The target is a bacterial nucleotidyltransferase, or possibly one domain of it.

Target sequence: MHEKKEHLNLTALGNAISTFKDALNEYRKDELNTYVRDSVIQRFEYCYDLSKKMLIRHLKTMGESDLDTQSLADIIRLGAKKGVLLHSWDVWSIYKDNRNATSHGYNETVAIKIVSQLDGFSKELDYFLEKLHRYHDH

Starting binder sequence: KKKKIRIKQSYKPEEGPFEAEGAEYDEEKDVVKVKFKGGTVIVIDLSDEDEVDLPQNVEIGGYPVDIFVMEDDDEIRVYVLPFFKKKR

In silico complex, binder last:
């Protein structure tokens, strides 16, 4: 019975975060390289979307129901309350706005704005992955 | 029901020997096939919605790339991105 309880497999999330951090590190070595910058932004898009999916799955394993009917802001506030997010909606709304910008095409000014937030986002991802490991690695 | 497939790549235009030419979703097998210039085809199995097994150590035309797939209700996005990981 209880072995049917879901433990999240964190391999895909870990791989996505690791390669995002590698790309961000490469960009910081040469910020004139727009090719690397675009790759970092695409990896941000992927990591954001994957983190949101993983947060929802994690909260479901904790017994939360009806997450499909809740706003992203309420889901993020719940994640922060449950201790798996470093910050709550006041910070995550910035990431949400930047994620939306990746969907609509962006110029260099917008790209620079997005990457200016990514050191903080990298710390958020590290925190999230670490906390998820504590719940799901047994 | 029918899902759009979007391919997202980031590389300099002049470095395109690994350009993806297209992708197909096989609904019966729940796989995405991505076809590249030069004939390489990468197959990604989406049947385990909780654990997508993404290809590792992929080279297209000699260029190492990372491939990620995100599936939602109305689209499948395939990312083909330059690999930056140093060898260990």
């Amino acid at each position: 019975m209880h072995e049917k309880k879901e433990h999240l497999n964190l391999t895909a999330l870990g791989n996505a975060i690791s390669t995002f951090k590698d790309a961000l590190n490469e960009y910081r070595k040469d910020e004139l390289n727009t090719y690397v910058r675009d790759s970092v932004i695409q990896r941000f898009e992927y990591c954001y979307d994957l983190s949101k999916k993983m947060l929802i799955r994690h909260l479901k394993t904790m017994g939360e129901s009806d997450l499909d009917t809740q706003s992203l802001a309420d889901i993020i506030r719940l994640g922060a309350k449950k201790g798996v997010l470093l910050h709550s909606w006041d910070v995550w709304s910035i990431y949400k706005d930047n994620r939306n910008a990746t969907s609509h095409g962006y110029n260099e000014t917008v790209a620079i704005k997005i990457v200016s937030q990514l050191d903080g986002f990298s710390k958020e991802l590290d925190y999230f992955l670490e906390k998820l490991h504590r719940y799901h690695d047994h | 029901k029918k899902k759009k497939i979007r391919i997202k790549q980031s590389y300099k235009p002049e470095e395109g020997p690994f350009e993806a030419e297209g992708a197909e979703y096989d609904e019966e097998k729940d796989v995405v096939k991505v076809k590249f210039k030069g004939g390489t085809v990468i197959v990604i199995d989406l049947s385990d919605e909780d654990e997508v097994d993404l290809p590792q150590n992929v080279e297209i035309g000699g260029y190492p790339v990372d491939i990620f797939v995100m599936e939602d209700d109305d689209e499948i996005r395939v990312y083909v991105l330059p690999f930056f990981k140093k060898k260990r």

All structures and binding outcomes here are computed predictions, and none has been checked by experiment.

The first mutant is P17D+L54T, in the binder's loops. Pro17 makes no steady contact, and Leu54 only grazes the target's Tyr46. Predicted binding is stronger, and both mutations are carried forward. Thr54 rests on the target's Ala12 and hydrogen-bonds to its backbone, while Asp17 stays free. A small polar side chain plausibly anchors this loop better than leucine, though neither mutation is tested alone.

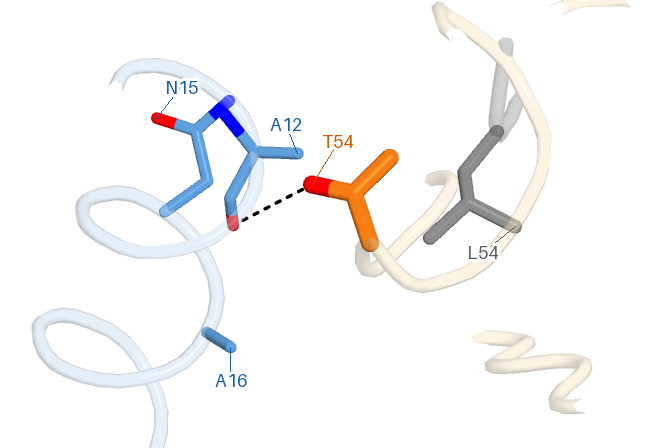
L54T beside target Ala12, Asn15 and Ala16, with the old side chain gray, the new one orange and target residues blue. Each close-up shows one of several predicted models, with close polar atoms joined by dashes; the text goes by what most predictions agree on, which may be fewer bonds.

In K8A+Q9M+E71L+R77P, Lys8 and Arg77 start with salt bridges to the target's Glu45 and Asp49, respectively. Gln9 and Glu71 hydrogen-bond through their backbones to its Gln42 and Lys53. Against the best design so far, this mutant is expected to hurt badly. The binder shifts, and of these links only the one to Lys53 survives. Stripping positive charge from opposite an acidic patch is a likely cause, and proline may also distort the strand.

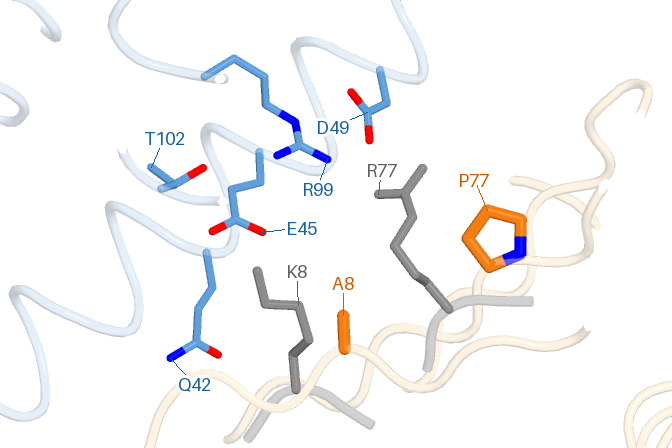
K8A and R77P, with target Glu45, Asp49 and Arg99.

M70R+Y79D+P82Q+F84G changes the binder residues that lie against the target's Asp49 and Leu50 (Met70), Gln42, Glu45 and Tyr46 (Tyr79), Ser39 and Arg43 (Pro82), and a patch including Ala23, Glu26 and Val36 (Phe84). It is predicted to be very harmful. No reliable binding arrangement emerges. Losing so much nonpolar surface could explain this, as could placing aspartate near the target's Glu45.

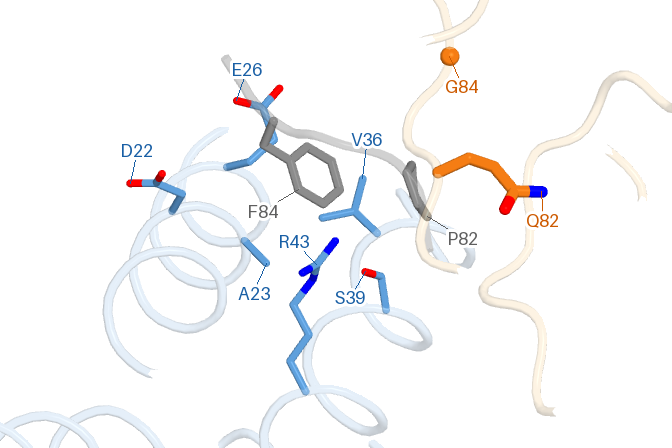
F84G and P82Q overlaid on the earlier pose, with target Ala23, Val36, Ser39 and Arg43.

K8L+S10K+D53W+F68W replaces Lys8 and Asp53, which pair with the target's Glu45 and Lys53, along with Ser10, by its Tyr35 and Ser39, and Phe68, on its Tyr46. Predicted binding is weaker. In a shifted pose, Trp68 spreads over the target's Ala12, Ala16, Tyr46 and Leu50, Trp53 meets its Asn15, and Lys10 reaches its Gln42 and Tyr106. The added bulk apparently cannot make up for the lost charge pairs.

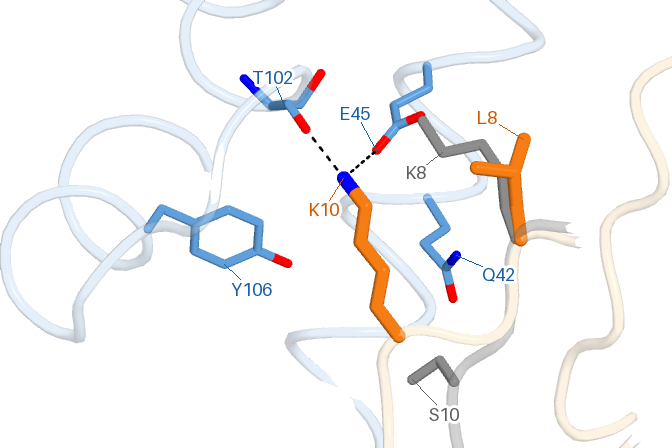
S10K and K8L, with target Gln42, Glu45 and Tyr106.

R6A+Y11R+S47M+E49I acts mostly at the margins. Arg6 and Tyr11 skim the target's Ser103 and Tyr35, Ser47 is free, and the backbone of Glu49 bonds to target Asn9. The mutant is expected to hurt greatly. Arg11 gains hydrogen bonds to the target's Asp38 and Tyr106, but Ile49 loses contact, and the links from binder Asp53 to Lys53 and Thr54 to Ala12 break. Loosening of that loop may outweigh the gain.

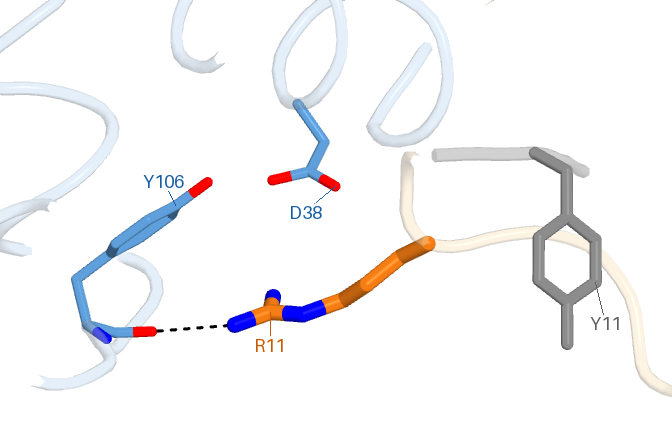
Y11R, with target Asp38 and Tyr106.

P13E+V31L+G61A+R77I alters Pro13, which rests on the target's Tyr35, and Arg77, the partner of its Asp49; Val31 and Gly61 have no steady contacts. This is predicted to be harmful. None of the new side chains engages the target. Although the binder's Arg77 sits near the target's like-charged Arg99, its salt bridge may be worth that cost.

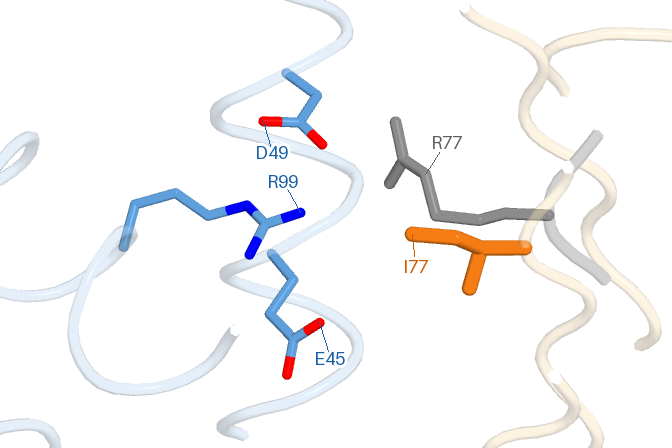
R77I, with target Glu45, Asp49 and Arg99.

In S10V+T54E+D66V+F83Y, the original Ser10 and Thr54 hydrogen-bond to the backbones of target Tyr35 and Ala12. Asp66 forms a salt bridge with target Arg43, which Phe83 brushes. The prediction is for weaker binding. Val10 settles on the target's Tyr35 and Asp38, but Glu54, Val66 and Tyr83 make only glancing contact. The lost loop anchor and salt bridge are plausible causes.

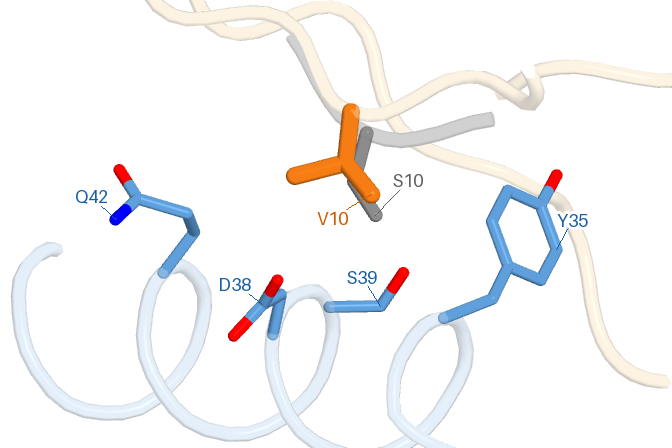
S10V, with target Tyr35, Asp38 and Ser39.

S10M+E49A+D66N+L81M revisits Ser10, Glu49 and Asp66, which bond to the target's Tyr35, Asn9 and Arg43, and adds Leu81, which lies on its Gln42 and Arg43. Predicted binding is much weaker. Both methionines find packing partners, but Asn66 keeps only a neutral hydrogen bond to Arg43, and binder Ala49 and Thr54 lose their hold. This suggests that the charge at 66, the loop contacts, or both matter.

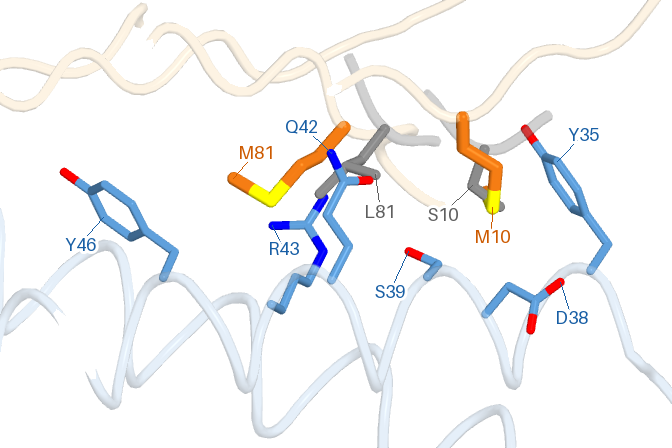
S10M and L81M, with target Tyr35, Asp38, Gln42 and Arg43.

D53N+Y79F+L81Y+K86R involves Asp53, paired with target Lys53; Tyr79, hydrogen-bonded to target Glu45; and Leu81 and Lys86, against target Arg43 and Asp22, respectively. It is expected to hurt severely. Asn53 and Phe79 still pack but lose their polar links, Tyr81 extends to the target's Ser39, and Arg86 comes free. Similar shapes seem insufficient without the charge and the hydroxyl.

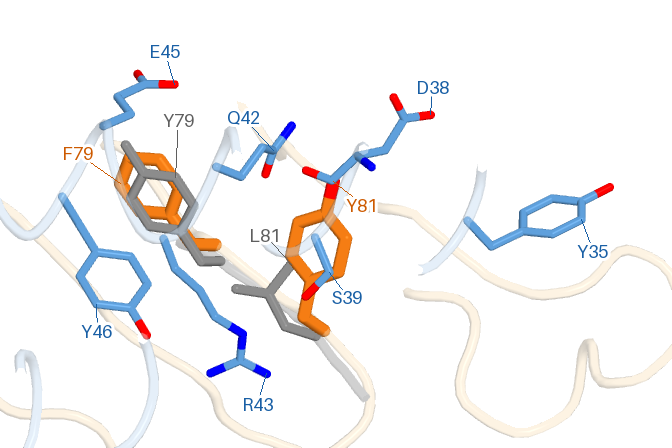
L81Y and Y79F, with target Ser39, Arg43, Glu45 and Tyr46.

Q9T+F68E changes Gln9, whose backbone bonds to the target's Gln42, and Phe68, on its Tyr46. The pair is predicted to be very harmful. The binder moves and Thr9 loses contact. Glu68 still touches Tyr46, but a carboxylate is probably ill suited to the nonpolar surface around that ring.

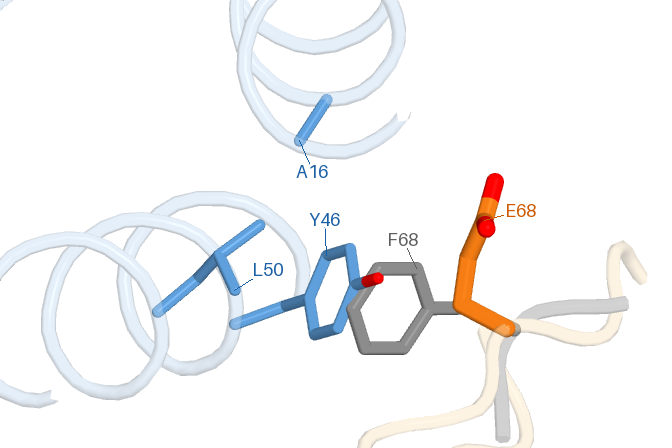
F68E, with target Ala16, Tyr46 and Leu50.

D50S+M70Y+Y79K+F84Y replaces Asp50, just within reach of target Asn9, together with Met70, Tyr79 and Phe84, which cover the target's Leu50, Tyr46 and Val36, respectively. Predicted binding is far weaker. The model cannot place the binder with confidence. Losing the ring at 79 is one suspect, but the added hydroxyls at 70 and 84 cannot be cleared.

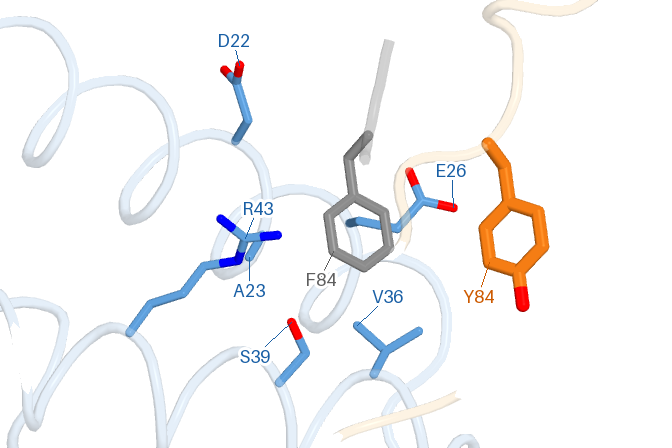
F84Y overlaid on the earlier pose, with target Ala23, Glu26, Val36 and Ser39.

S10N+F84D takes Ser10 from beside the target's Tyr35 and Ser39, and Phe84 from its Asp22, Ala23, Glu26, Val36 and Ser39. It is expected to hurt a great deal. The pose changes, and Asn10 bonds to the target's Gln42 and Glu45, while Asp84 touches nothing steadily. Aspartate likely fails to cover this patch and is repelled by its acidic rim.

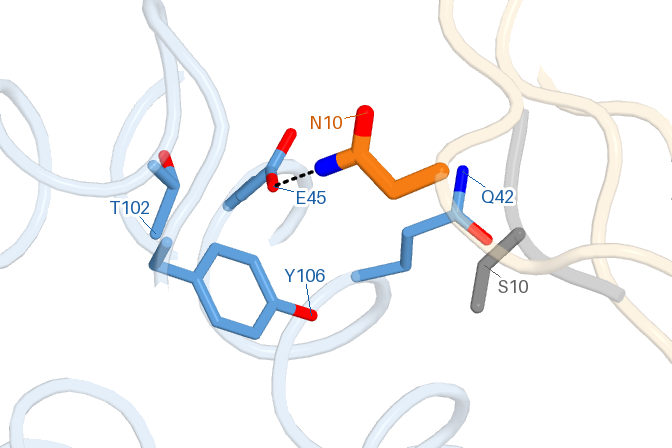
S10N, with target Gln42 and Glu45.

D53E+R77H alters the binder's salt-bridge partners for target Lys53 and Asp49. Predicted binding falls steeply. Glu53 reaches both Lys53 and Arg57 of the target, but His77 makes no steady contact, and binder Glu49 and Thr54 lose their backbone links. Shorter and mostly neutral, histidine is probably a poor substitute for arginine, though the longer Glu53 may also displace its loop.

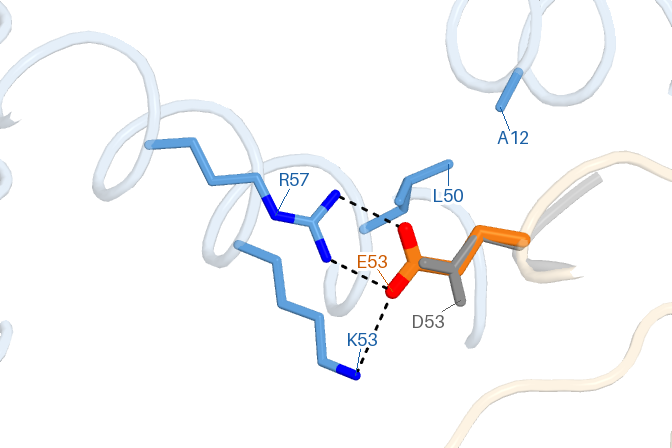
D53E, with target Leu50, Lys53 and Arg57.

In T54V+K86Q, Thr54 starts out bonded to the target's Ala12, and Lys86 lies against its Asp22. The mutant is predicted to be harmful. Neither replacement keeps a steady contact. Valine has threonine's shape without its hydroxyl, which hints that the hydroxyl holds the loop, although the lysine is lost too.

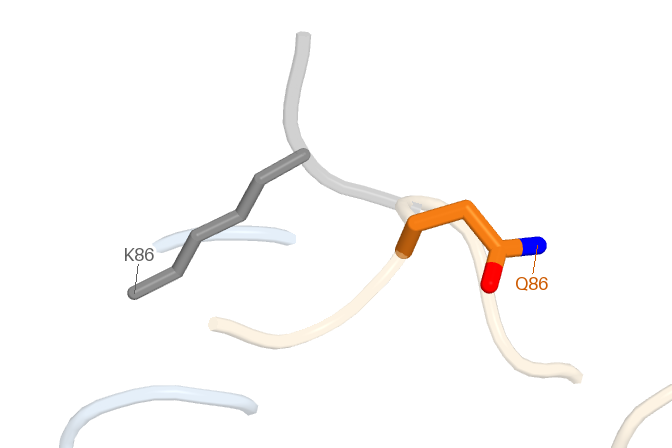
K86Q, with no target residue close enough to be drawn.

E49T+E71D changes residues whose backbones bond to the target's Asn9 and Lys53. It is expected to hurt. Asp71 keeps its bond, but Thr49 lets go, and binder Asp53 and Thr54 lose their links while Asp50 and Glu51 pick up salt bridges. The loop seems to rearrange less favorably.

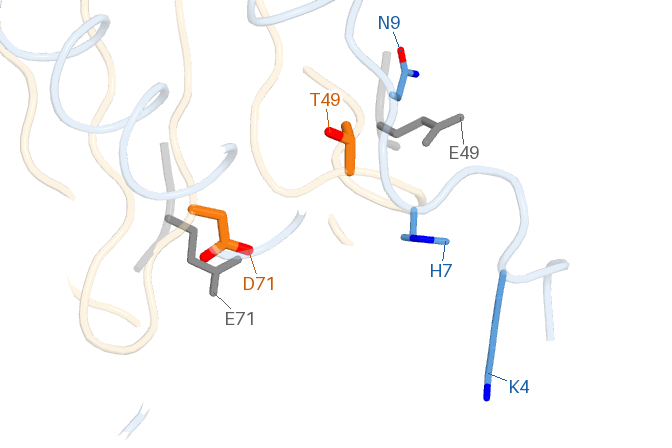
E49T and E71D, with target Lys4, His7 and Asn9.

S10V+Y11P+G16P+M70F replaces Ser10 and Tyr11, both near the target's Tyr35, the free Gly16, and Met70, on the target's Asp49 and Leu50. This mutant is expected to help, and it becomes the best design so far. Val10 packs against target Tyr35 and Asp38, and Phe70 against target Asp49 and Lys53. The prolines add no contacts but may stiffen their loop. Credit cannot be divided, especially since S10V also appears in an earlier mutant with weaker predicted binding.

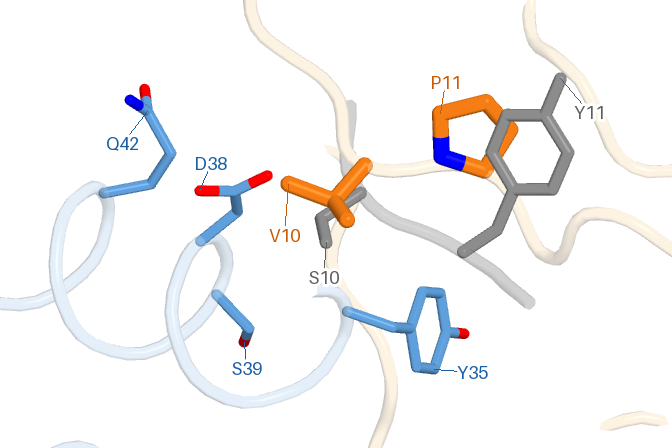
S10V and Y11P, with target Tyr35, Asp38 and Ser39.

On that new background, K12P+F68M changes Lys12, on the target's Tyr35, and Phe68, which now spans its Tyr46 and Leu50. Predicted binding is weaker. Pro12 retains its contact, but Met68 no longer reaches Leu50, and binder Glu49 and Asp53 lose links. A flexible chain probably fills this spot less well than phenylalanine's ring.

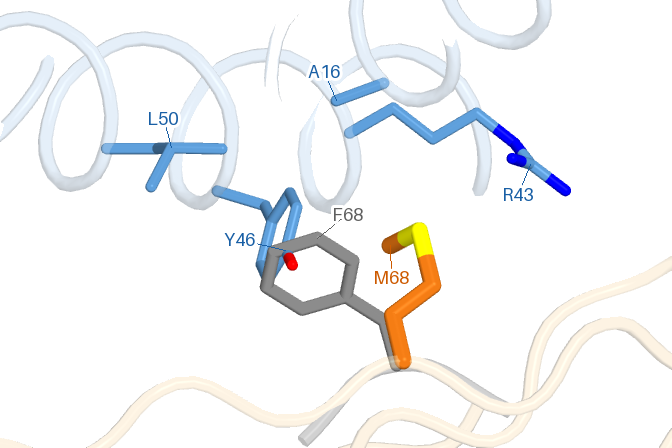
F68M, with target Tyr46 and Leu50.

The best design overall carries S10V+Y11P+G16P+P17D+L54T+M70F, with a confidently modelled interface and stronger predicted binding than the start.

Final sequence: KKKKIRIKQVPKPEEPDFEAEGAEYDEEKDVVKVKFKGGTVIVIDLSDEDEVDTPQNVEIGGYPVDIFVFEDDDEIRVYVLPFFKKKR

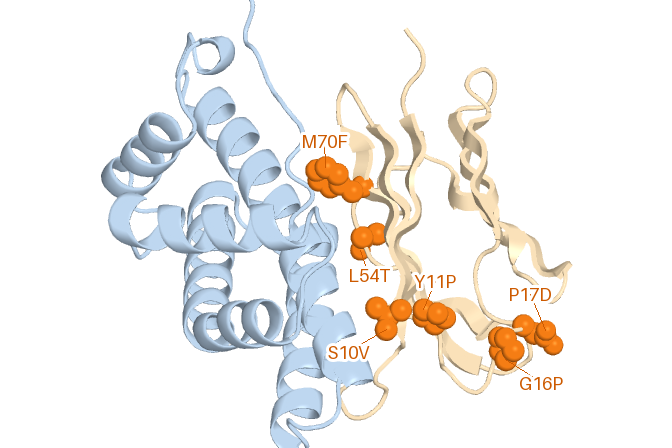
The final complex, with the target pale blue, the binder pale orange and the mutated side chains as orange spheres.

Because every mutant combines changes, preferences at single positions remain inferences. The predictions favor a binder that covers the target's helical face from Tyr35 to Lys53 with nonpolar and aromatic side chains. These are Phe68 on Tyr46 and Leu50, Tyr79 on Tyr46 with its hydroxyl to Glu45, Leu81 and Pro82 along Ser39 to Arg43, and Phe84 on Ala23 and Val36. Val10 near Tyr35 and Phe70 near Lys53 are compatible additions.

Around this core, they favor matched charges: binder Lys8 and Arg77 facing target Glu45 and Asp49, and binder Asp66 and Asp53 facing target Arg43 and Lys53. They also favor a loop held by Glu49 near target His7 and Asn9, and by a small hydroxyl-bearing residue, Thr54, near target Ala12 and Asn15. They disfavor acids at binder positions 68, 79 and 84, removal of those charges or hydroxyls, and new contacts bought at the expense of that loop.